# Designing a minibinder for an ACT domain-containing protein

The target is an ACT domain-containing protein from Desulfovibrionales.

Target sequence: MKKFVLSVIGQDKPGILARISTILFSHGCNIEDVSQTILQTEFASIFVVLNPLDRPLETIGAELNSVLGGMGLSAHLRPMSVPAVPEDAPTQPFVITTRGLDKPGTISAVTTGIAALNCNVVNFRAIITQETGEDEMIMIFEVDVPPSVEHRHLRQKMQDVCAPLALTVSVQHRDIFETIHRI

Starting binder: NELRSMLRLAERMLRRFRRELRRARRRGDRRRERRLENGYDIVIRLINMLRDMIREEEEEEAQ

Folding the sequences together gives this model.
């Protein structure tokens, strides 16, 4: 069975889901799952799409981008391989906490560093504090860390990413974090 | 390129979610806070996927 992931982001307008669904159906595809969100005038979504006829993704993508581009949306399609047998790779739950001023690119830099170690962010919270008279942001990332990544390597990578941004960072296993911070 | 443009849009959207979360928390609006947290999670997942795709393109170009 062939599947692909469709990512869509841009301006929110009436009828986006209907337009996407109509295009996908015309190529013999079915939507298996949708995660979407809207904030003010912006739309973001992730679709898992069944492609049982194995239609060329370039053809489907060209039509999607032609139609959605006229609506101020961008779309990208990525093939999904169907795993023969799901594997439970053991990961360890970690919490990465950063503190510093809310500057453009800060979240991007931190999440890029996390992704560079093949870690997965499974939850995120931001807390605003005014202890210094300006809005500081505490970011809390809950992360699944693969067994190949040692705690000291993760800590070092996060320190390397955060130091140039004037962010303080801590990296703790979730069990230790819960003991200290009661989350 | 297209992936990088989408990533910049997603990062901008994430910043807007942060601002709206701050507002909802100050007002004690727990229902809106939960909706915003769900949307924030979706945008984080999108950012991670876009970064993976960009990394894969860079690896292919280096071969």
């Amino acid at each position: 069975m062939k599947k692909f992931v469709l990512s869509v982001i841009g301006q929110d307008k009436p009828g986006i889901l209907a337009r996407i669904s109509t295009i996908l159906f015309s190529h013999g595809c079915n939507i298996e799952d949708v995660s979407q969100t809207i904030l003010q005038t912006e739309f973001a979504s992730i679709f898992v799409v069944l492609n049982p006829l194995d239609r060329p993704l370039e053809t489907i993508g060209a039509e999607l981008n032609s139609v959605l581009g006229g609506m101020g949306l961008s779309a990208h399609l990525r093939p999904m391989s169907v795993p023969a047998v799901p594997e439970d790779a053991p990961t360890q739950p970690f919490v990465i906490t950063t503190r510093g001023l809310d500057k453009p690119g800060t979240i991007s830099a931190v999440t890029t560093g996390i992704a560079a170690l093949n870690c997965n962010v499974v939850n995120f919270r931001a807390i605003i504090t005014q202890e210094t008279g300006e809005d500081e942001m505490i970011m809390i990332f809950e992360v699944d860390v693969p067994p190949s990544v040692e705690h000291r390597h993760l800590r070092q990578k996060m320190q390397d990413v955060c130091a140039p941004l004037a962010l303080t960072v801590s990296v703790q296993h979730r069990d230790i974090f819960e003991t200290i911070h009661r989350i | 390129n297209e992936l990088r443009s989408m990533l910049r849009l997603a990062e901008r959207m994430l910043r807007r979610f942060r601002r709206e979360l701050r507002r909802a928390r100050r007002r004690g609006d727990r229902r809106r806070e939960r909706r915003l947290e769900n949307g924030y999670d979706i945008v984080i997942r999108l950012i991670n996927m876009l970064r993976d795709m960009i990394r894969e393109e860079e690896e292919e170009e280096a071969q």

Every structure and binding outcome here is computed, and none has been measured.

## 1. What does R45A do in the binder's second helix?

Prediction: The design ranks about the same, so the starting binder remains the running best. Binder Arg45 hydrogen-bonds to target Ser35, whereas alanine only grazes target Ile46, and the pose shifts. That hydrogen bond appears dispensable.

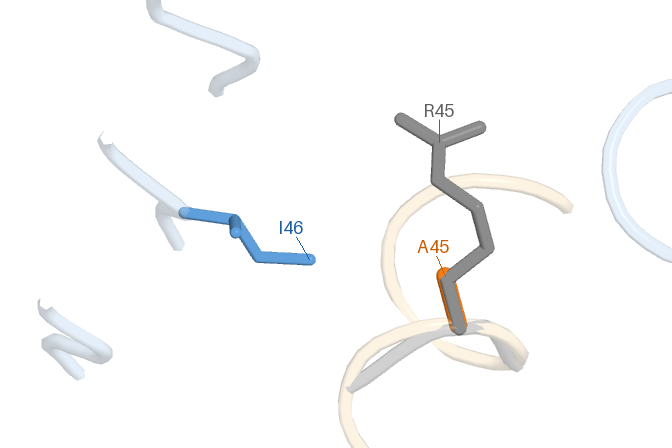
R45A near target Ile46, with the old side chain gray, the new one orange and target residues blue. These views use one predicted model apiece and draw its polar contacts as dashes; the discussion ignores those that don't recur across predictions.

## 2. How does the binder fare with L3S and E11T in its first helix?

Prediction: Predicted binding is weaker, and both mutations are dropped. Binder Leu3 rests against target His76, a contact the small, polar serine loses. Position 11 has no lasting target contact before or after. Lost hydrophobic packing is the likelier cause, though neither mutation is tested alone.

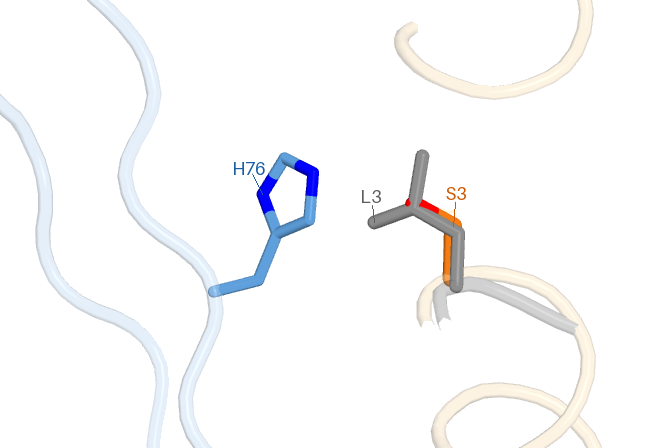
L3S beside target His76.

## 3. What happens with E37Q in the second helix?

Prediction: The modelled interface improves, making this the running best. Binder Glu37 has no stable partner on the target, but glutamine hydrogen-bonds to the backbone of target Ala126. Unlike a carboxylate, an amide can donate a hydrogen bond, which may suit this strand.

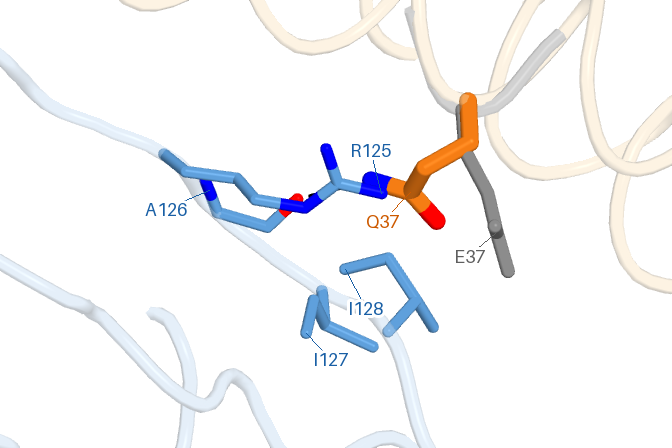
E37Q with target Arg125, Ala126, Ile127 and Ile128.

## 4. What comes of pairing E20M with D41T?

Prediction: The ranking hardly moves, and neither mutation is kept. Binder Met20 lies against target Leu39, as the glutamate does. Binder Thr41 gives up the aspartate's hydrogen bond to the target's Ala126 backbone and just brushes target Phe124. A new hydrogen bond from binder Asn48 to target Thr111 may compensate.

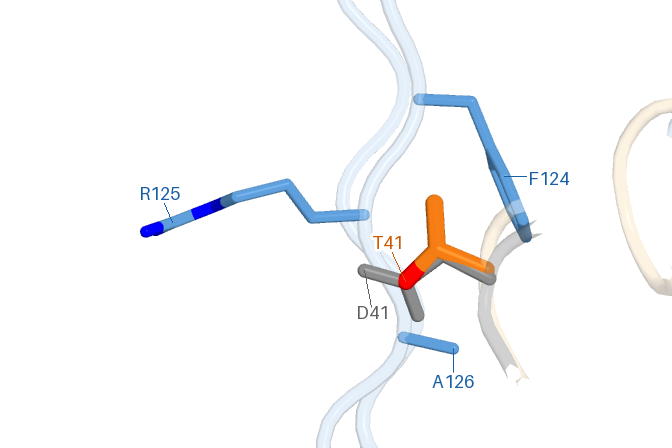
D41T with target Phe124, Arg125 and Ala126.

## 5. What about D41E on its own?

Prediction: This design is predicted to bind more tightly and becomes the running best. Glutamate keeps the negative charge and adds reach, yet it loses binder Asp41's hydrogen bond to the target's Ala126 backbone and makes only glancing contact with target Phe124. These contacts leave the gain unexplained.

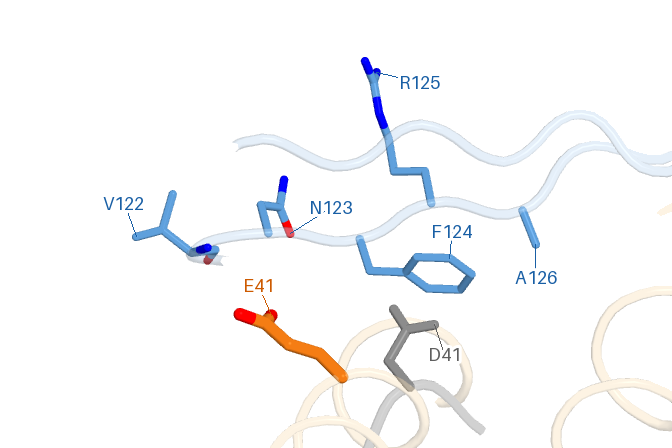
D41E alongside target residues Val122 to Ala126.

## 6. How does L46Y affect the second helix's fit?

Prediction: The design ranks far worse and is discarded. Binder Leu46 nestles against Ser7, Ile9 and Ile46 on the target's strands. With tyrosine, no reliable pose emerges, suggesting that a large, rigid ring does not fit this spot.

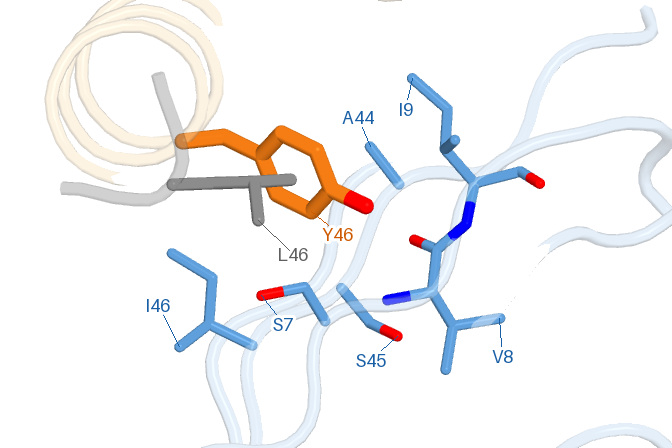
L46Y with target Ser7, Val8, Ile9, Ala44, Ser45 and Ile46.

## 7. What follows from A10V in the first helix?

Prediction: The modelled interface deteriorates sharply, so alanine stays. Binder Ala10 scarcely reaches target Ile9, while valine presses against it. Some contacts form elsewhere, but binder Met13 loses its packing with target Thr37 and Ile38. The branched side chain may wedge the helix out of place.

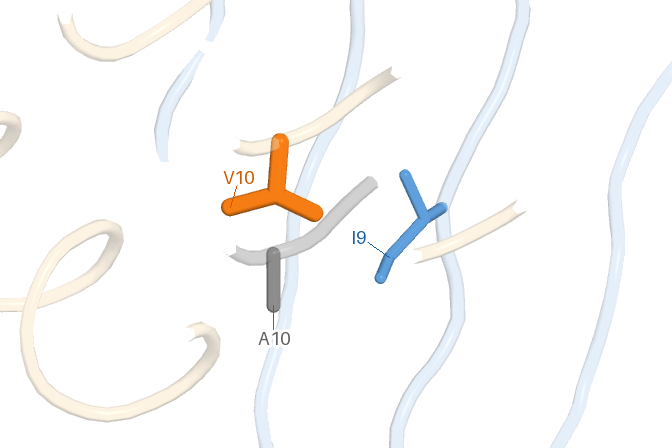
A10V next to target Ile9.

## 8. Does R25Q in the first helix make a difference?

Prediction: Predicted binding is essentially unchanged, and arginine is retained. Binder Arg25 only skims target Ile128, whereas glutamine hydrogen-bonds to the backbones of target Ala126 and Ile128. The extra bonds may merely replace ones these groups would make with water.

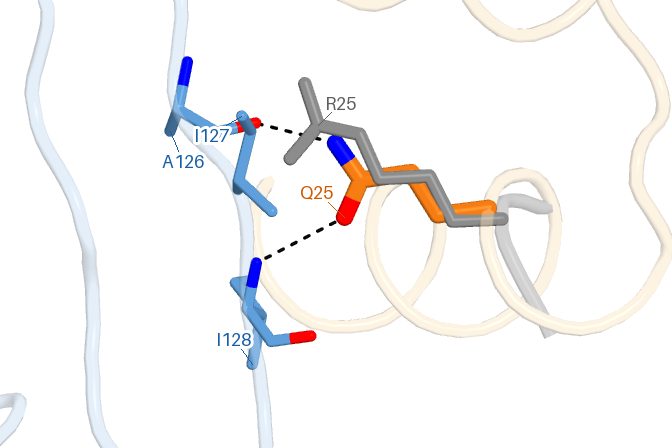
R25Q with target Ala126, Ile127 and Ile128.

## 9. How do R45Y and D52E behave together?

Prediction: Predicted binding is much weaker, and the pair is rejected. Binder Tyr45 keeps the arginine's packing on target Ile46 and adds target Phe124, but loses the hydrogen bond to target Ser35. Binder Glu52 forms a salt bridge with target Arg78, which the aspartate hardly touches. Meanwhile, binder Met49 loses contact with target Ile46. Since R45A is tolerated, crowding by the ring is more plausible than the lost hydrogen bond, although D52E could contribute.

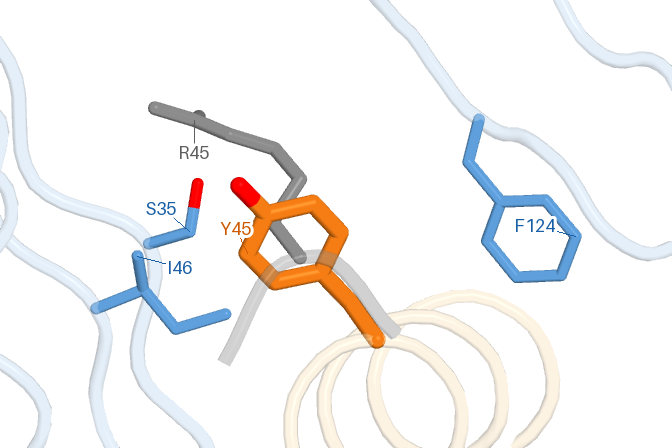
R45Y among target Ser35, Ile46 and Phe124.

## 10. What is the effect of L3R with R25K?

Prediction: The design ranks worse, leaving the running best in place. Binder Arg3 preserves the leucine's packing on target His76 and adds a hydrogen bond to it. Binder Lys25 bonds to the backbone of target Ile128, replacing the arginine's faint contact. Binder Arg45 loses its bond to target Ser35, but the contacts offer no clear cause for the decline.

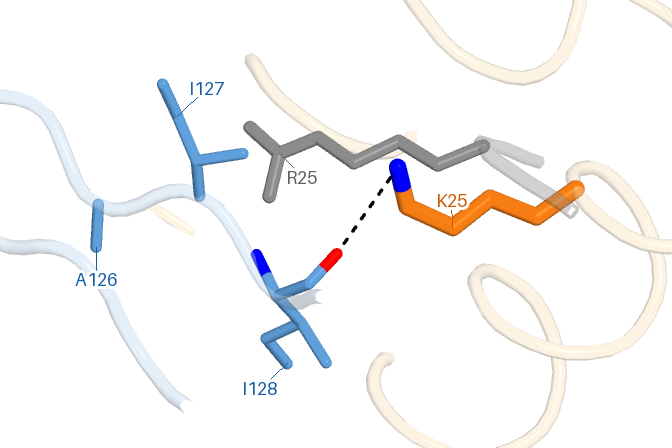
R25K with target Ala126, Ile127 and Ile128.

## 11. Where do L3F and F17S lead?

Prediction: The binder is predicted to bind far more weakly, and neither mutation survives. In the running best, binder Leu3 meets target His76, and binder Phe17 covers target Thr37 and Leu39. The mutant has no dependable pose. Serine may strip away a hydrophobic anchor, or the new ring at position 3 may fit poorly.

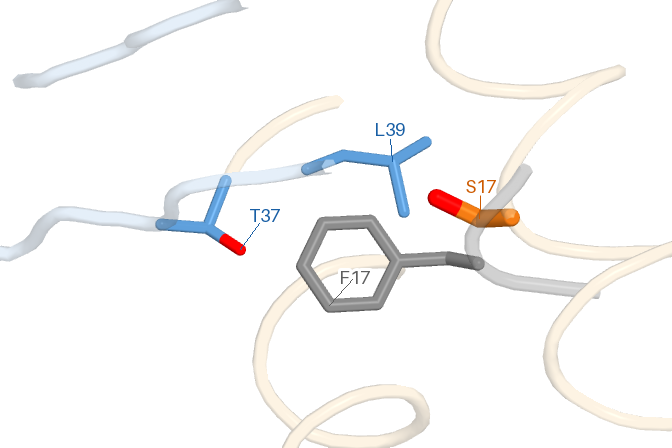
F17S with target Thr37 and Leu39.

## 12. What do R51E and M53S do late in the second helix?

Prediction: The design ranks better and takes over as the running best. Binder Glu51 trades the arginine's contacts with target Ser108 for a hydrogen bond to the target's Gly105 backbone. That glycine lies just before a helix, where acidic partners are often welcome. Binder Met53 packs against target His76 and Arg78, while serine hydrogen-bonds to both, perhaps suiting these polar side chains. Binder Arg18 also gains contacts with target Ile128, Gln130 and Asp135. Neither mutation can be credited separately.

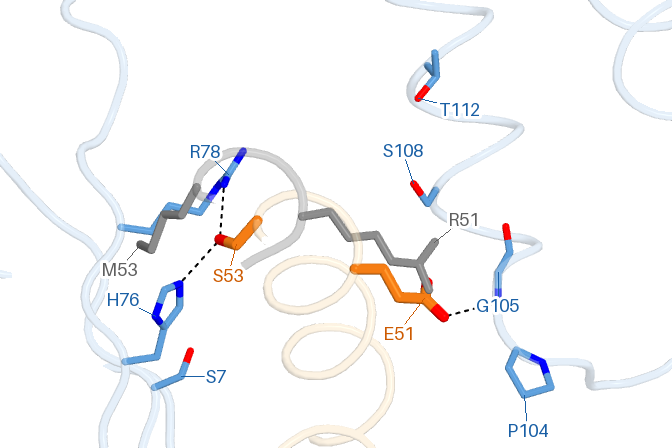
M53S and R51E with target His76, Arg78, Gly105, Ser108 and nearby residues.

## 13. How does the binder respond to E41Q and L46Q?

Prediction: The design ranks about level with the running best and is not adopted. By now, binder Glu41 forms a salt bridge with target Arg125 and bonds to the target's Ala126 backbone. Glutamine loses both, bonding instead to the target's Phe124 backbone. Binder Gln46 keeps the leucine's packing on target Ile46 and hydrogen-bonds to target Ser7 and the backbones of target Val8 and Ser45. Gains and losses may cancel, and the site seems to accept a flexible polar side chain.

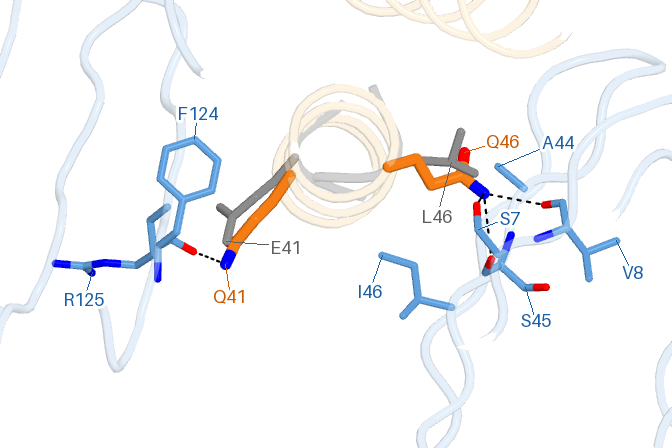
L46Q and E41Q with target Ser7, Val8, Ser45, Ile46, Phe124 and Arg125.

## 14. What results from M6Y and R22A in the first helix?

Prediction: The modelled interface deteriorates, so both are set aside. Binder Tyr6 retains the methionine's packing on target Ile9 and Ser74 to His76, adding hydrogen bonds to target Ser7, Val8 and Ser74. Binder Ala22 loses the arginine's salt bridge to target Asp135 and hydrogen bond to target Gln130, and binder Arg18 lets go of both residues too. Releasing that loop may be the cost, though the tyrosine cannot be ruled out.

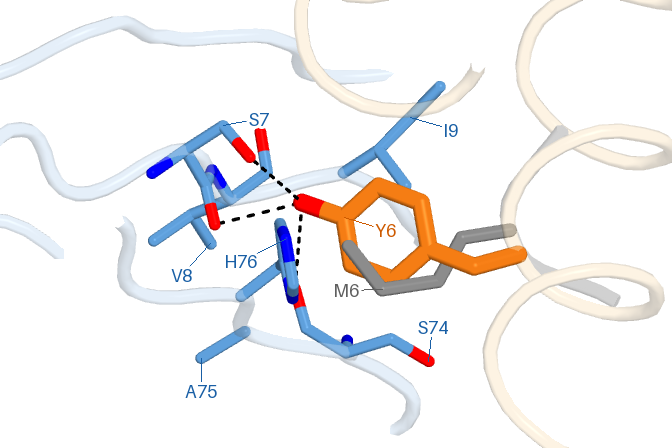
M6Y with target Ser7, Val8, Ile9, Ser74, Ala75 and His76.

## 15. What does combining L46M and N48G do?

Prediction: Predicted binding is stronger, and both mutations are kept. Binder Leu46 touches target Ser7 and Ile46, while methionine also reaches target Ile9, Ala44 and Ser45. Binder Gly48 gives up most of the asparagine's contact with target Ile107 and its hydrogen bond to the target's Ser108 backbone. The flexible methionine plausibly fills its site better, but the glycine may also matter.

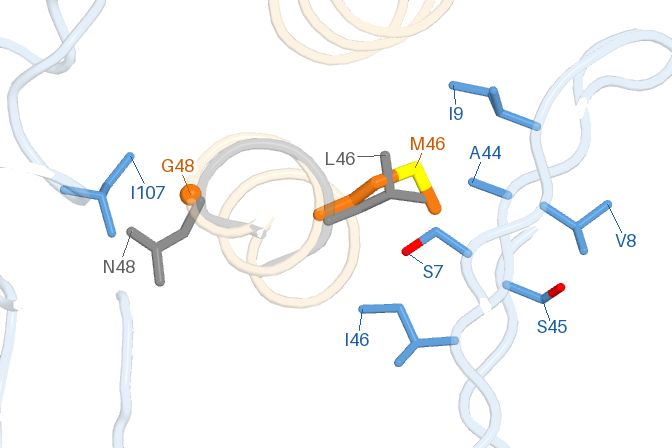
L46M and N48G with target Ser7, Ile9, Ala44, Ser45, Ile46 and Ile107.

## The best design

Design 15 is the overall best, carrying E37Q, D41E, L46M, N48G, R51E and M53S. It ranks far better than the starting binder, and its interface is predicted with confidence.

Final binder: NELRSMLRLAERMLRRFRRELRRARRRGDRRRERRLQNGYEIVIRMIGMLEDSIREEEEEEAQ

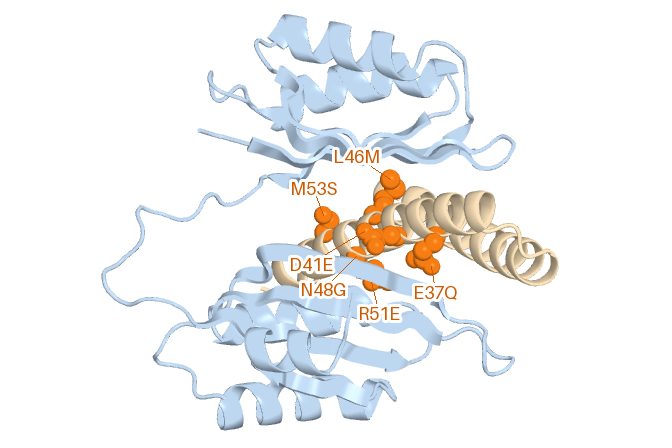
The final complex, with the target pale blue, the binder pale orange and the mutated side chains as orange spheres.

## What this target wants from a binder

The predictions favor hydrophobic packing on the target's strands. Binder Leu3 and Met6 lie against target His76, binder Phe17 covers target Thr37 and Leu39, and binder Met46 and Met49 meet target Ile46. Position 46 appears to suit a flexible, nonaromatic side chain, and position 10 a small one.

Around that core, they favor polar partners. Binder Gln37 and Glu41, each an improvement on its own, engage the target's Arg125 to Ile128 strand. Binder Arg18 and Arg22 hold target Gln130 and Asp135. Binder Glu51 and Ser53, favored as a pair, hydrogen-bond to target Gly105 and to target His76 and Arg78, respectively.

The clearest things to avoid are tyrosine at binder position 46 and valine at 10. Replacing binder Leu3, Phe17 or Arg22, or placing tyrosine at 45, also looks risky, though that evidence comes from paired mutations. Extra hydrogen bonds alone do not ensure stronger predicted binding.